A tryptophan with a broad, flat ring lies among the helices that form this binding site on coatomer subunit epsilon, from Bilateria. The binder is a 64-residue miniprotein with two helices and a short tail. Nothing here comes from a binding measurement: structures and outcomes alike are computed.

Target sequence, possibly one domain of the protein: MFLYRAYIAQRKYGVVLDDINPGAAPELQAVRMLAKYLSSEDQRYATIAEMEKKMAKSVDINNRTFLLMAASMYLYEQNTDSALRTLHQGECLECMAMSIQIFLKLDRLDLARKELKKMHEQDEDATLTQLSTAWVNLAMGGDKLQDAYYIFQEMADK

Starting binder: NDDDEDEKIVKKFQKEIIKELAKLAKILIKAKKEGSSKDAIKKIMEKLDDLFSKLILVFPEDSN

Structure prediction before any mutation:
């Protein structure tokens, strides 16, 4: 699963589409759907419609990968309201990290800090919690920029 | 073992993203100290934002 998410991050959508068949496990189907969405502008409307149809039938809260992939598509469409609504259904660090990114895009540092506090309460030592702390520090600016740099540098040295 | 190889590929890419984040953070600090234009700062922030989108894709909740 994370190999294919890494391929998406590298814009290698063809590898994902070729390796994951449509009958794969639900998490892999969600990853494939995002790759399909990103691979061609012509397919984006149809892929969003497919995603919304699956969401309307039943949101599988245990499929955090589907929530994350769906929210990624909404964010690419600049539909921050739908992205945040989707992410709110998940109570996972990945969903909280993406919510922080969206709040900062909306210039809502107050909401981003509140969400970061929830991440710290859930798992202070998690890599995503530490990296989200650095991200909020970058947005705060000033003296916090150096703190963000140190967090990234320490993570790079691991 | 395929799972071990997949994990090595993912970890390598995770490290590359974090190294690039560190580089861009240092560039941002220097740009602000030098009084760079708002457009230059915005472009650096856009690159950082793109990297955070990639970061979320490749770091699972239980990663250490």

That tryptophan is the target's Trp135, and it faces the binder's second helix. Each candidate mutates the reference, meaning the best binder so far, and is compared with it.

## Position 2

What does Asp2→Glu do at the start of the first helix? It is predicted to be tolerated, with binding about unchanged. Neither side chain makes lasting contact with the target, and both carry the same charge. The starting design remains the reference.

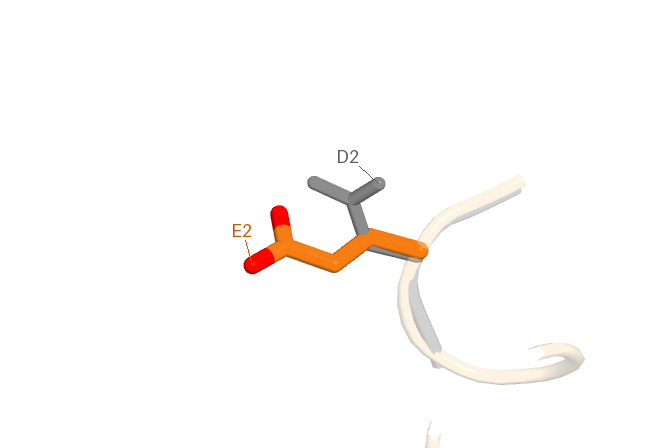
Asp2→Glu, with no target residue near enough to draw; close-ups show the old side chain in gray, the new one in orange and target residues in blue. These views use one predicted model apiece and draw its polar contacts as dashes; some don't hold up in repeat predictions, and the text doesn't count them.

## Position 54

How does Lys54→Trp fare in the second helix? This candidate is a poorer predicted binder and is set aside. Tryptophan rests against target Ala9, as lysine does, so its bulk finds no new partner. Elsewhere, binder Asp49 loses its hydrogen bond to target Gln101 and binder Leu57 loses contact with target Ala9, suggesting that the ring disturbs the helix's fit.

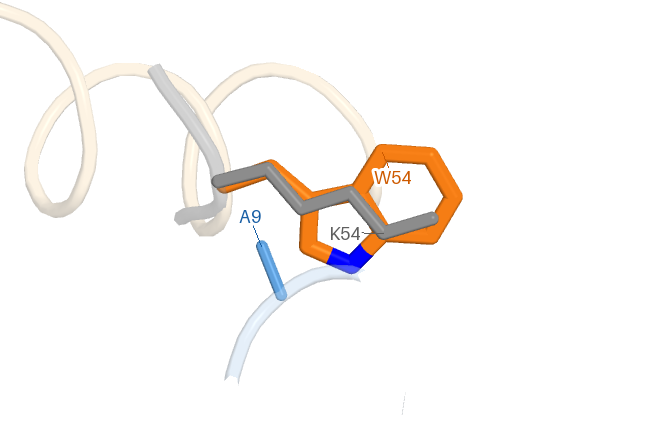
Lys54→Trp beside target Ala9.

## Position 57

What follows from Leu57→Gln, near the end of the second helix? Predicted binding stays about level, and the reference is unchanged. Glutamine gives up leucine's contact with target Ala9 but keeps the hydrogen bond from the binder's backbone to target Arg5. That bond needs no particular side chain, which may explain the tolerance.

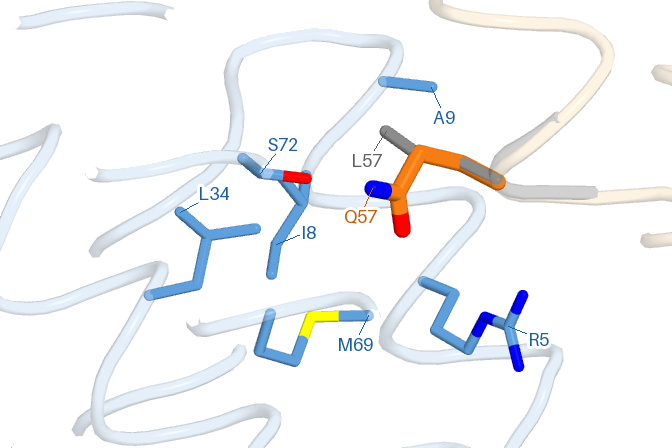
Leu57→Gln with target Arg5, Ile8, Ala9 and their neighbors.

## Position 25

What is the effect of Ala25→Tyr in the first helix? It is predicted to be severely damaging and is dropped. Alanine sits against target Tyr149 and Phe152. Tyrosine keeps both, reaches target Leu138, Leu145 and Ala148, and hydrogen-bonds to the Leu145 backbone.

Although binder Met45 also gains target Leu138, binder Ile18 loses target Phe152, and binder Ile29 loses target Leu145 and Gln146. The large ring probably props the helix away from a surface that alanine lets it lie close to.

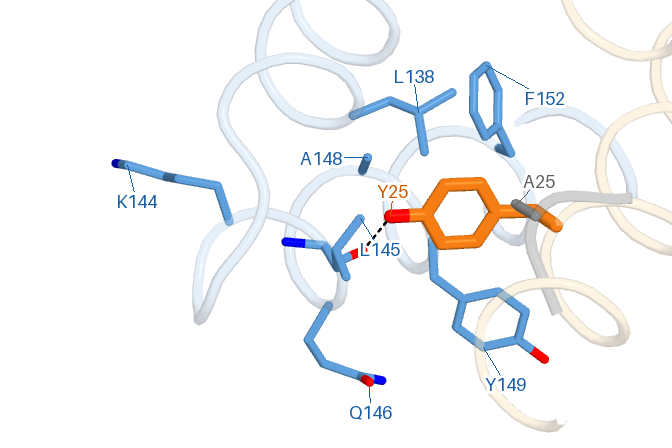
Ala25→Tyr among target Leu138, Leu145, Ala148, Tyr149 and Phe152.

## Position 61

How does the complex respond to Glu61→Thr in the tail? Predicted binding is weaker, so glutamate stays. It forms a salt bridge with target Arg64, hydrogen-bonds to target Gln122 and the Leu93 backbone, and bonds through its own backbone to target Glu94. Threonine merely touches target Leu93 and Glu94. Being short and uncharged, it appears unable to sustain this polar network.

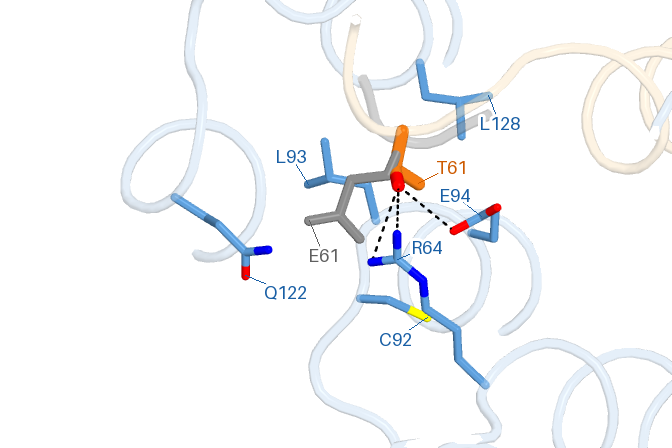
Glu61→Thr near target Arg64, Leu93, Glu94 and Gln122.

## Position 57 again

What happens with Leu57→Glu? The mutation is predicted to destabilize the complex and is not kept. Glutamate retains the backbone bond to target Arg5 and adds a salt bridge to it, while leucine's contact with target Ala9 disappears. Binder Ile18 also loses target Leu131.

Glutamine gives up Ala9 too, without penalty, so the charge is the likelier cause. Stripping water from a carboxylate may cost more than the salt bridge repays.

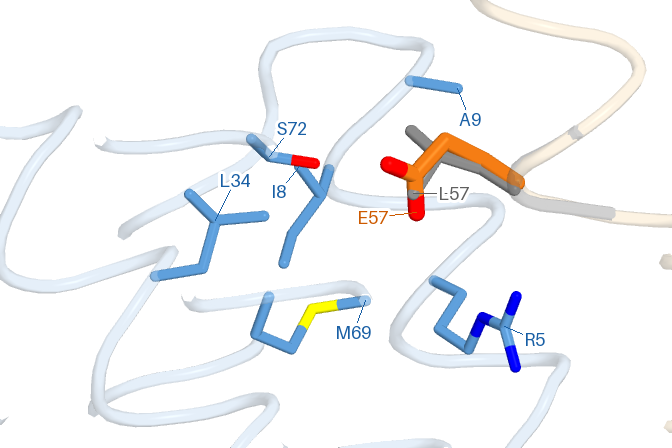
Leu57→Glu with target Arg5, Ile8, Ala9 and their neighbors.

## Position 52

What comes of Phe52→Leu, in the middle of the second helix? It gives a better predicted binder, which becomes the reference. Phenylalanine lies against target Gln101 and Trp135, whereas leucine touches Trp135 and Phe152, exchanging a polar neighbor for a hydrophobic one.

Binder Lys15 gains contact and a hydrogen bond with target Ala156, and binder Met45 reaches target Leu138. Binder Ile18 loses target Leu131 and Phe152, and binder Leu48 loses target Trp135. The smaller, branched side chain plausibly lets both helices settle into a better overall fit.

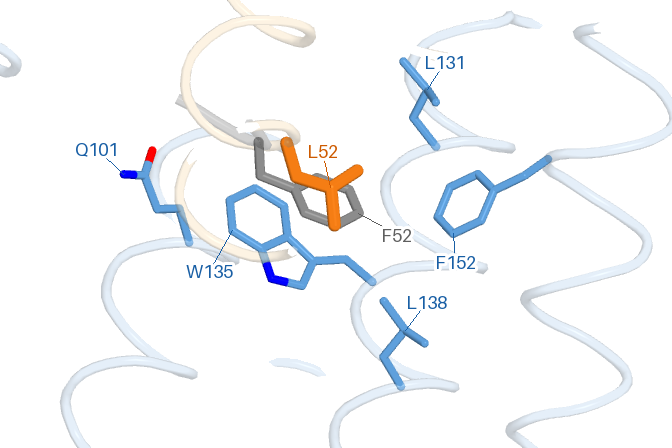
Phe52→Leu among target Gln101, Leu131, Trp135, Leu138 and Phe152.

## Position 15

Does Lys15→Arg in the first helix make a difference? Little is predicted to change, and lysine stays. It hydrogen-bonds to the backbone of target Ala156 and Lys158, while arginine only grazes those residues. These bonds at the edge of the site seem to contribute little.

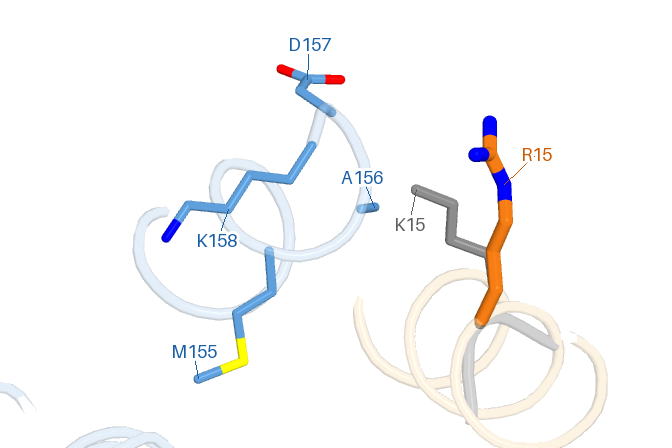
Lys15→Arg beside target Met155, Ala156, Asp157 and Lys158.

## Back to position 54

How does Lys54→Tyr compare with the reference? Predicted binding weakens, and the candidate is dropped. Lysine touches target Ala9 and lies near the like charge of target Arg11. Tyrosine keeps Ala9 and replaces that repulsion with a hydrogen bond to Arg11.

Farther away, some contacts form, but binder Ile56 loses target Leu128, binder Val58 loses target Arg5, and binder Glu61 comes near the like charge of target Glu94. Those shifts may outweigh the local gain.

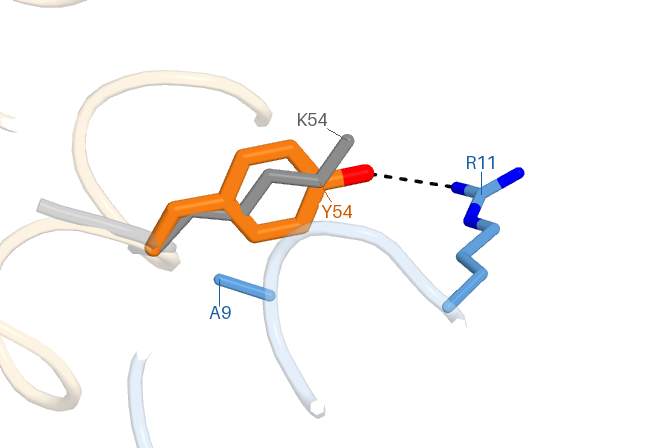
Lys54→Tyr beside target Ala9 and Arg11.

## Position 54 with Leu52 present

What does Lys54→Trp do now that the binder carries Leu52? It is again predicted to be damaging, so the reference holds. Tryptophan touches target Ala9 and removes the positive charge near target Arg11. However, binder Ile56 loses target Leu128, while binder Glu61 loses its bond to target Gln122 and nears target Glu94. As with tyrosine, a large ring here seems to unsettle contacts elsewhere.

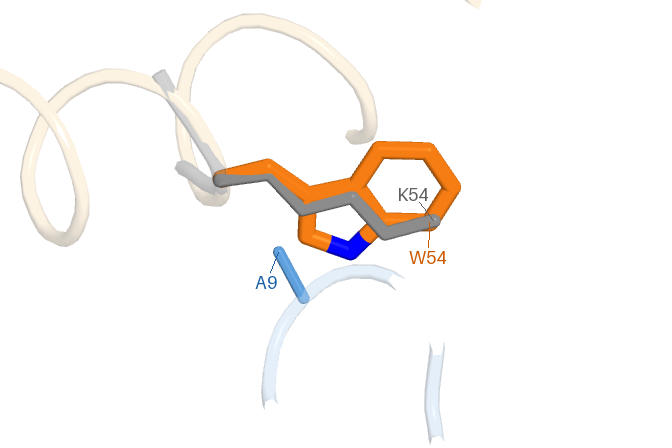
Lys54→Trp next to target Ala9.

## Position 13

What is the result of Phe13→Leu in the first helix? The candidate is a poorer predicted binder, and phenylalanine is retained. Its ring covers target Ala6, Ala9 and Gln10, but leucine misses Ala9. Binder Val10, Ile56 and Val58 also lose contact with target Leu3, Leu128 and Arg5, respectively. The small alanines probably leave a shallow surface that a broad ring covers better.

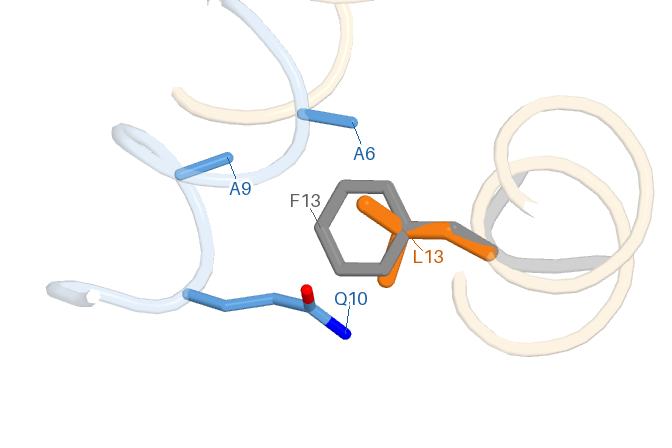
Phe13→Leu over target Ala6, Ala9 and Gln10.

## Positions 6 and 45

How does Asp6→Tyr + Met45→Leu fare, with one mutation in each helix? Predicted binding is much weaker, and neither is carried forward. Tyrosine touches target Leu3, as aspartate does. Leucine only brushes target Leu138, which the longer methionine reaches well, and binder Glu61 loses its bond to target Gln122. These modest changes do not readily explain so large a drop, and neither mutation can be singled out.

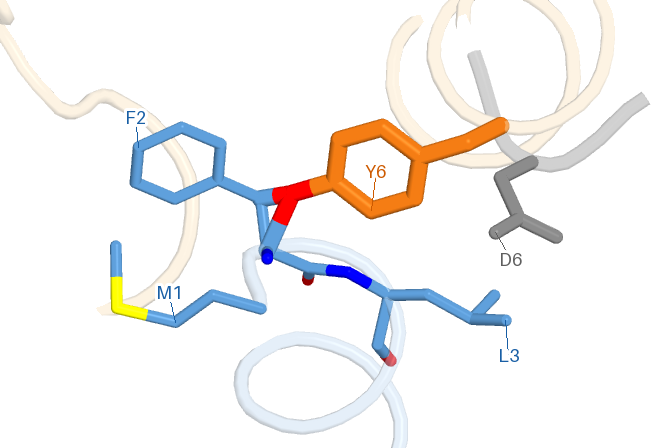
Asp6→Tyr, one mutation of the pair, beside target Met1, Phe2 and Leu3.

## Position 52 again

What does Leu52→Gln do? It is predicted to destabilize the complex greatly, so leucine stays. Glutamine touches target Gln101 and Trp135 and hydrogen-bonds to the latter, but abandons target Phe152. Binder Leu21 and Leu48 gain contact with Trp135, while the contacts that binder Lys15 and Met45 gained with Leu52 vanish. A polar amide is probably costly in this largely hydrophobic pocket, even with a hydrogen bond.

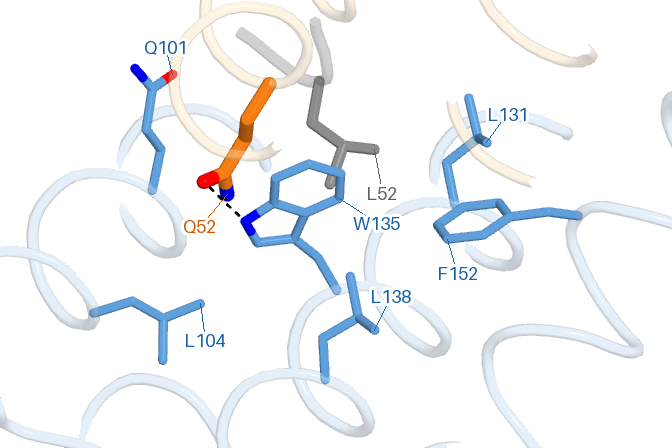
Leu52→Gln among target Gln101, Leu104, Leu131, Trp135, Leu138 and Phe152.

## Position 49

How does Asp49→Glu in the second helix affect the complex? It is predicted to be tolerated, with no clear gain, and the reference stands. Aspartate in this reference both touches and hydrogen-bonds to target Trp135. The longer glutamate keeps only the contact, and binder Ile56 loses target Leu128. The hydrogen bond thus appears dispensable.

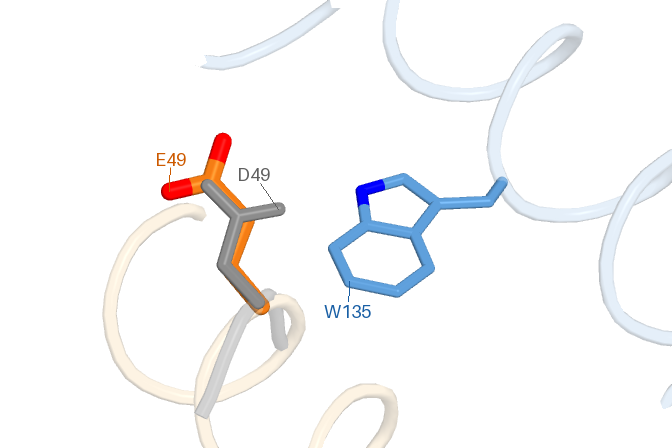
Asp49→Glu beside target Trp135.

## Positions 49 and 63

What about Asp49→Asn + Ser63→Ala? The pair is predicted to be advantageous, and this candidate becomes the reference. Asparagine keeps the hydrogen bond to target Trp135, though it no longer lies snugly against that residue. In the tail, serine's faint contact with target Thr127 gives way to an equally faint one between alanine and target Asp123.

Removing a charge beside the tryptophan could lower the cost of shedding water. The contacts offer no clear explanation, though, and the credit belongs to the pair.

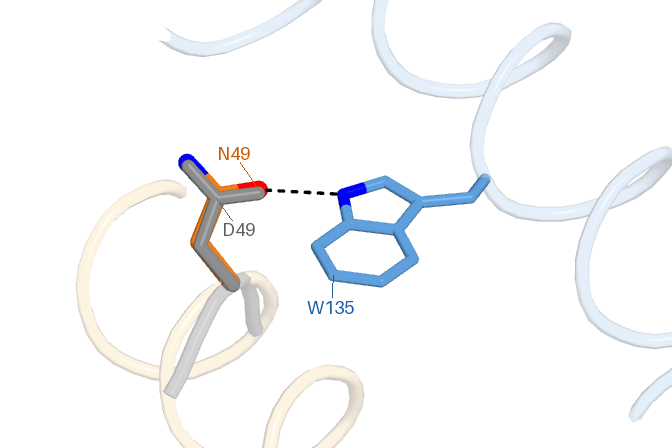
Asp49→Asn, one mutation of the pair, beside target Trp135.

## Positions 13 and 57

What is the outcome of Phe13→Leu + Leu57→Ser? Predicted binding is weaker, and both are discarded. Leucine at 13 again misses target Ala9, while serine at 57 loses the backbone bond and only skims target Phe2, Arg5 and Ala9. Binder Ser53 gains a hydrogen bond to target Gln101, but binder Ile56 and Phe59 lose target Met98 and Leu128, respectively. Since Phe13→Leu alone is predicted to be damaging, serine's share is unclear.

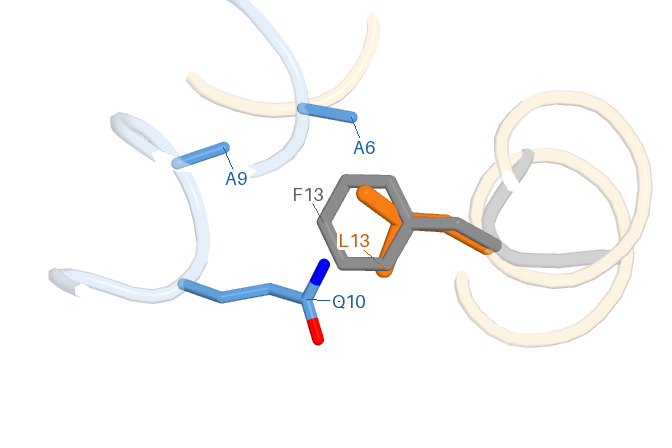
Phe13→Leu, one mutation of the pair, over target Ala6, Ala9 and Gln10.

## What the target wants

The best design carries Asp49→Asn + Phe52→Leu + Ser63→Ala. It is a far better predicted binder than the start, and its interface is modelled with confidence.

Final binder: NDDDEDEKIVKKFQKEIIKELAKLAKILIKAKKEGSSKDAIKKIMEKLNDLLSKLILVFPEDAN

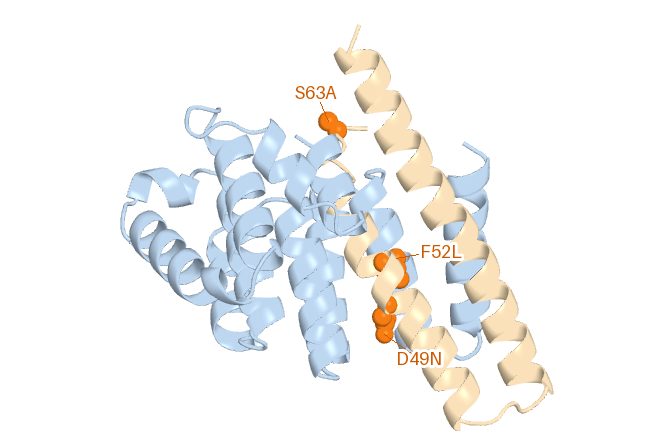
The final complex, with the target in pale blue, the binder in pale orange and side chains that differ from the start as orange spheres.

The predictions favor a hydrophobic center, with leucine at binder position 52 against target Trp135 and Phe152. Binder Leu55, Ile56 and Phe59 extend this surface over target Leu128 and Leu131, although their roles are untested by mutation. The first helix does best with a small alanine at 25, against target Tyr149 and Phe152, and a broad phenylalanine at 13, over target Ala6, Ala9 and Gln10. In the tail, glutamate at 61 is favored for reaching target Arg64 and Gln122. Asparagine at 49 and alanine at 63 are favored together.

Conservative swaps at binder positions 2 and 15, and glutamine at 57, are predicted to be tolerated. The predictions argue against large rings at 25 or 54, a polar side chain at 52, a negative charge at 57, smaller residues at 13 or 61, and Tyr6 combined with Leu45. On this target, a new hydrogen bond or salt bridge is no guarantee of stronger predicted binding, and the fit of the whole interface seems to matter more.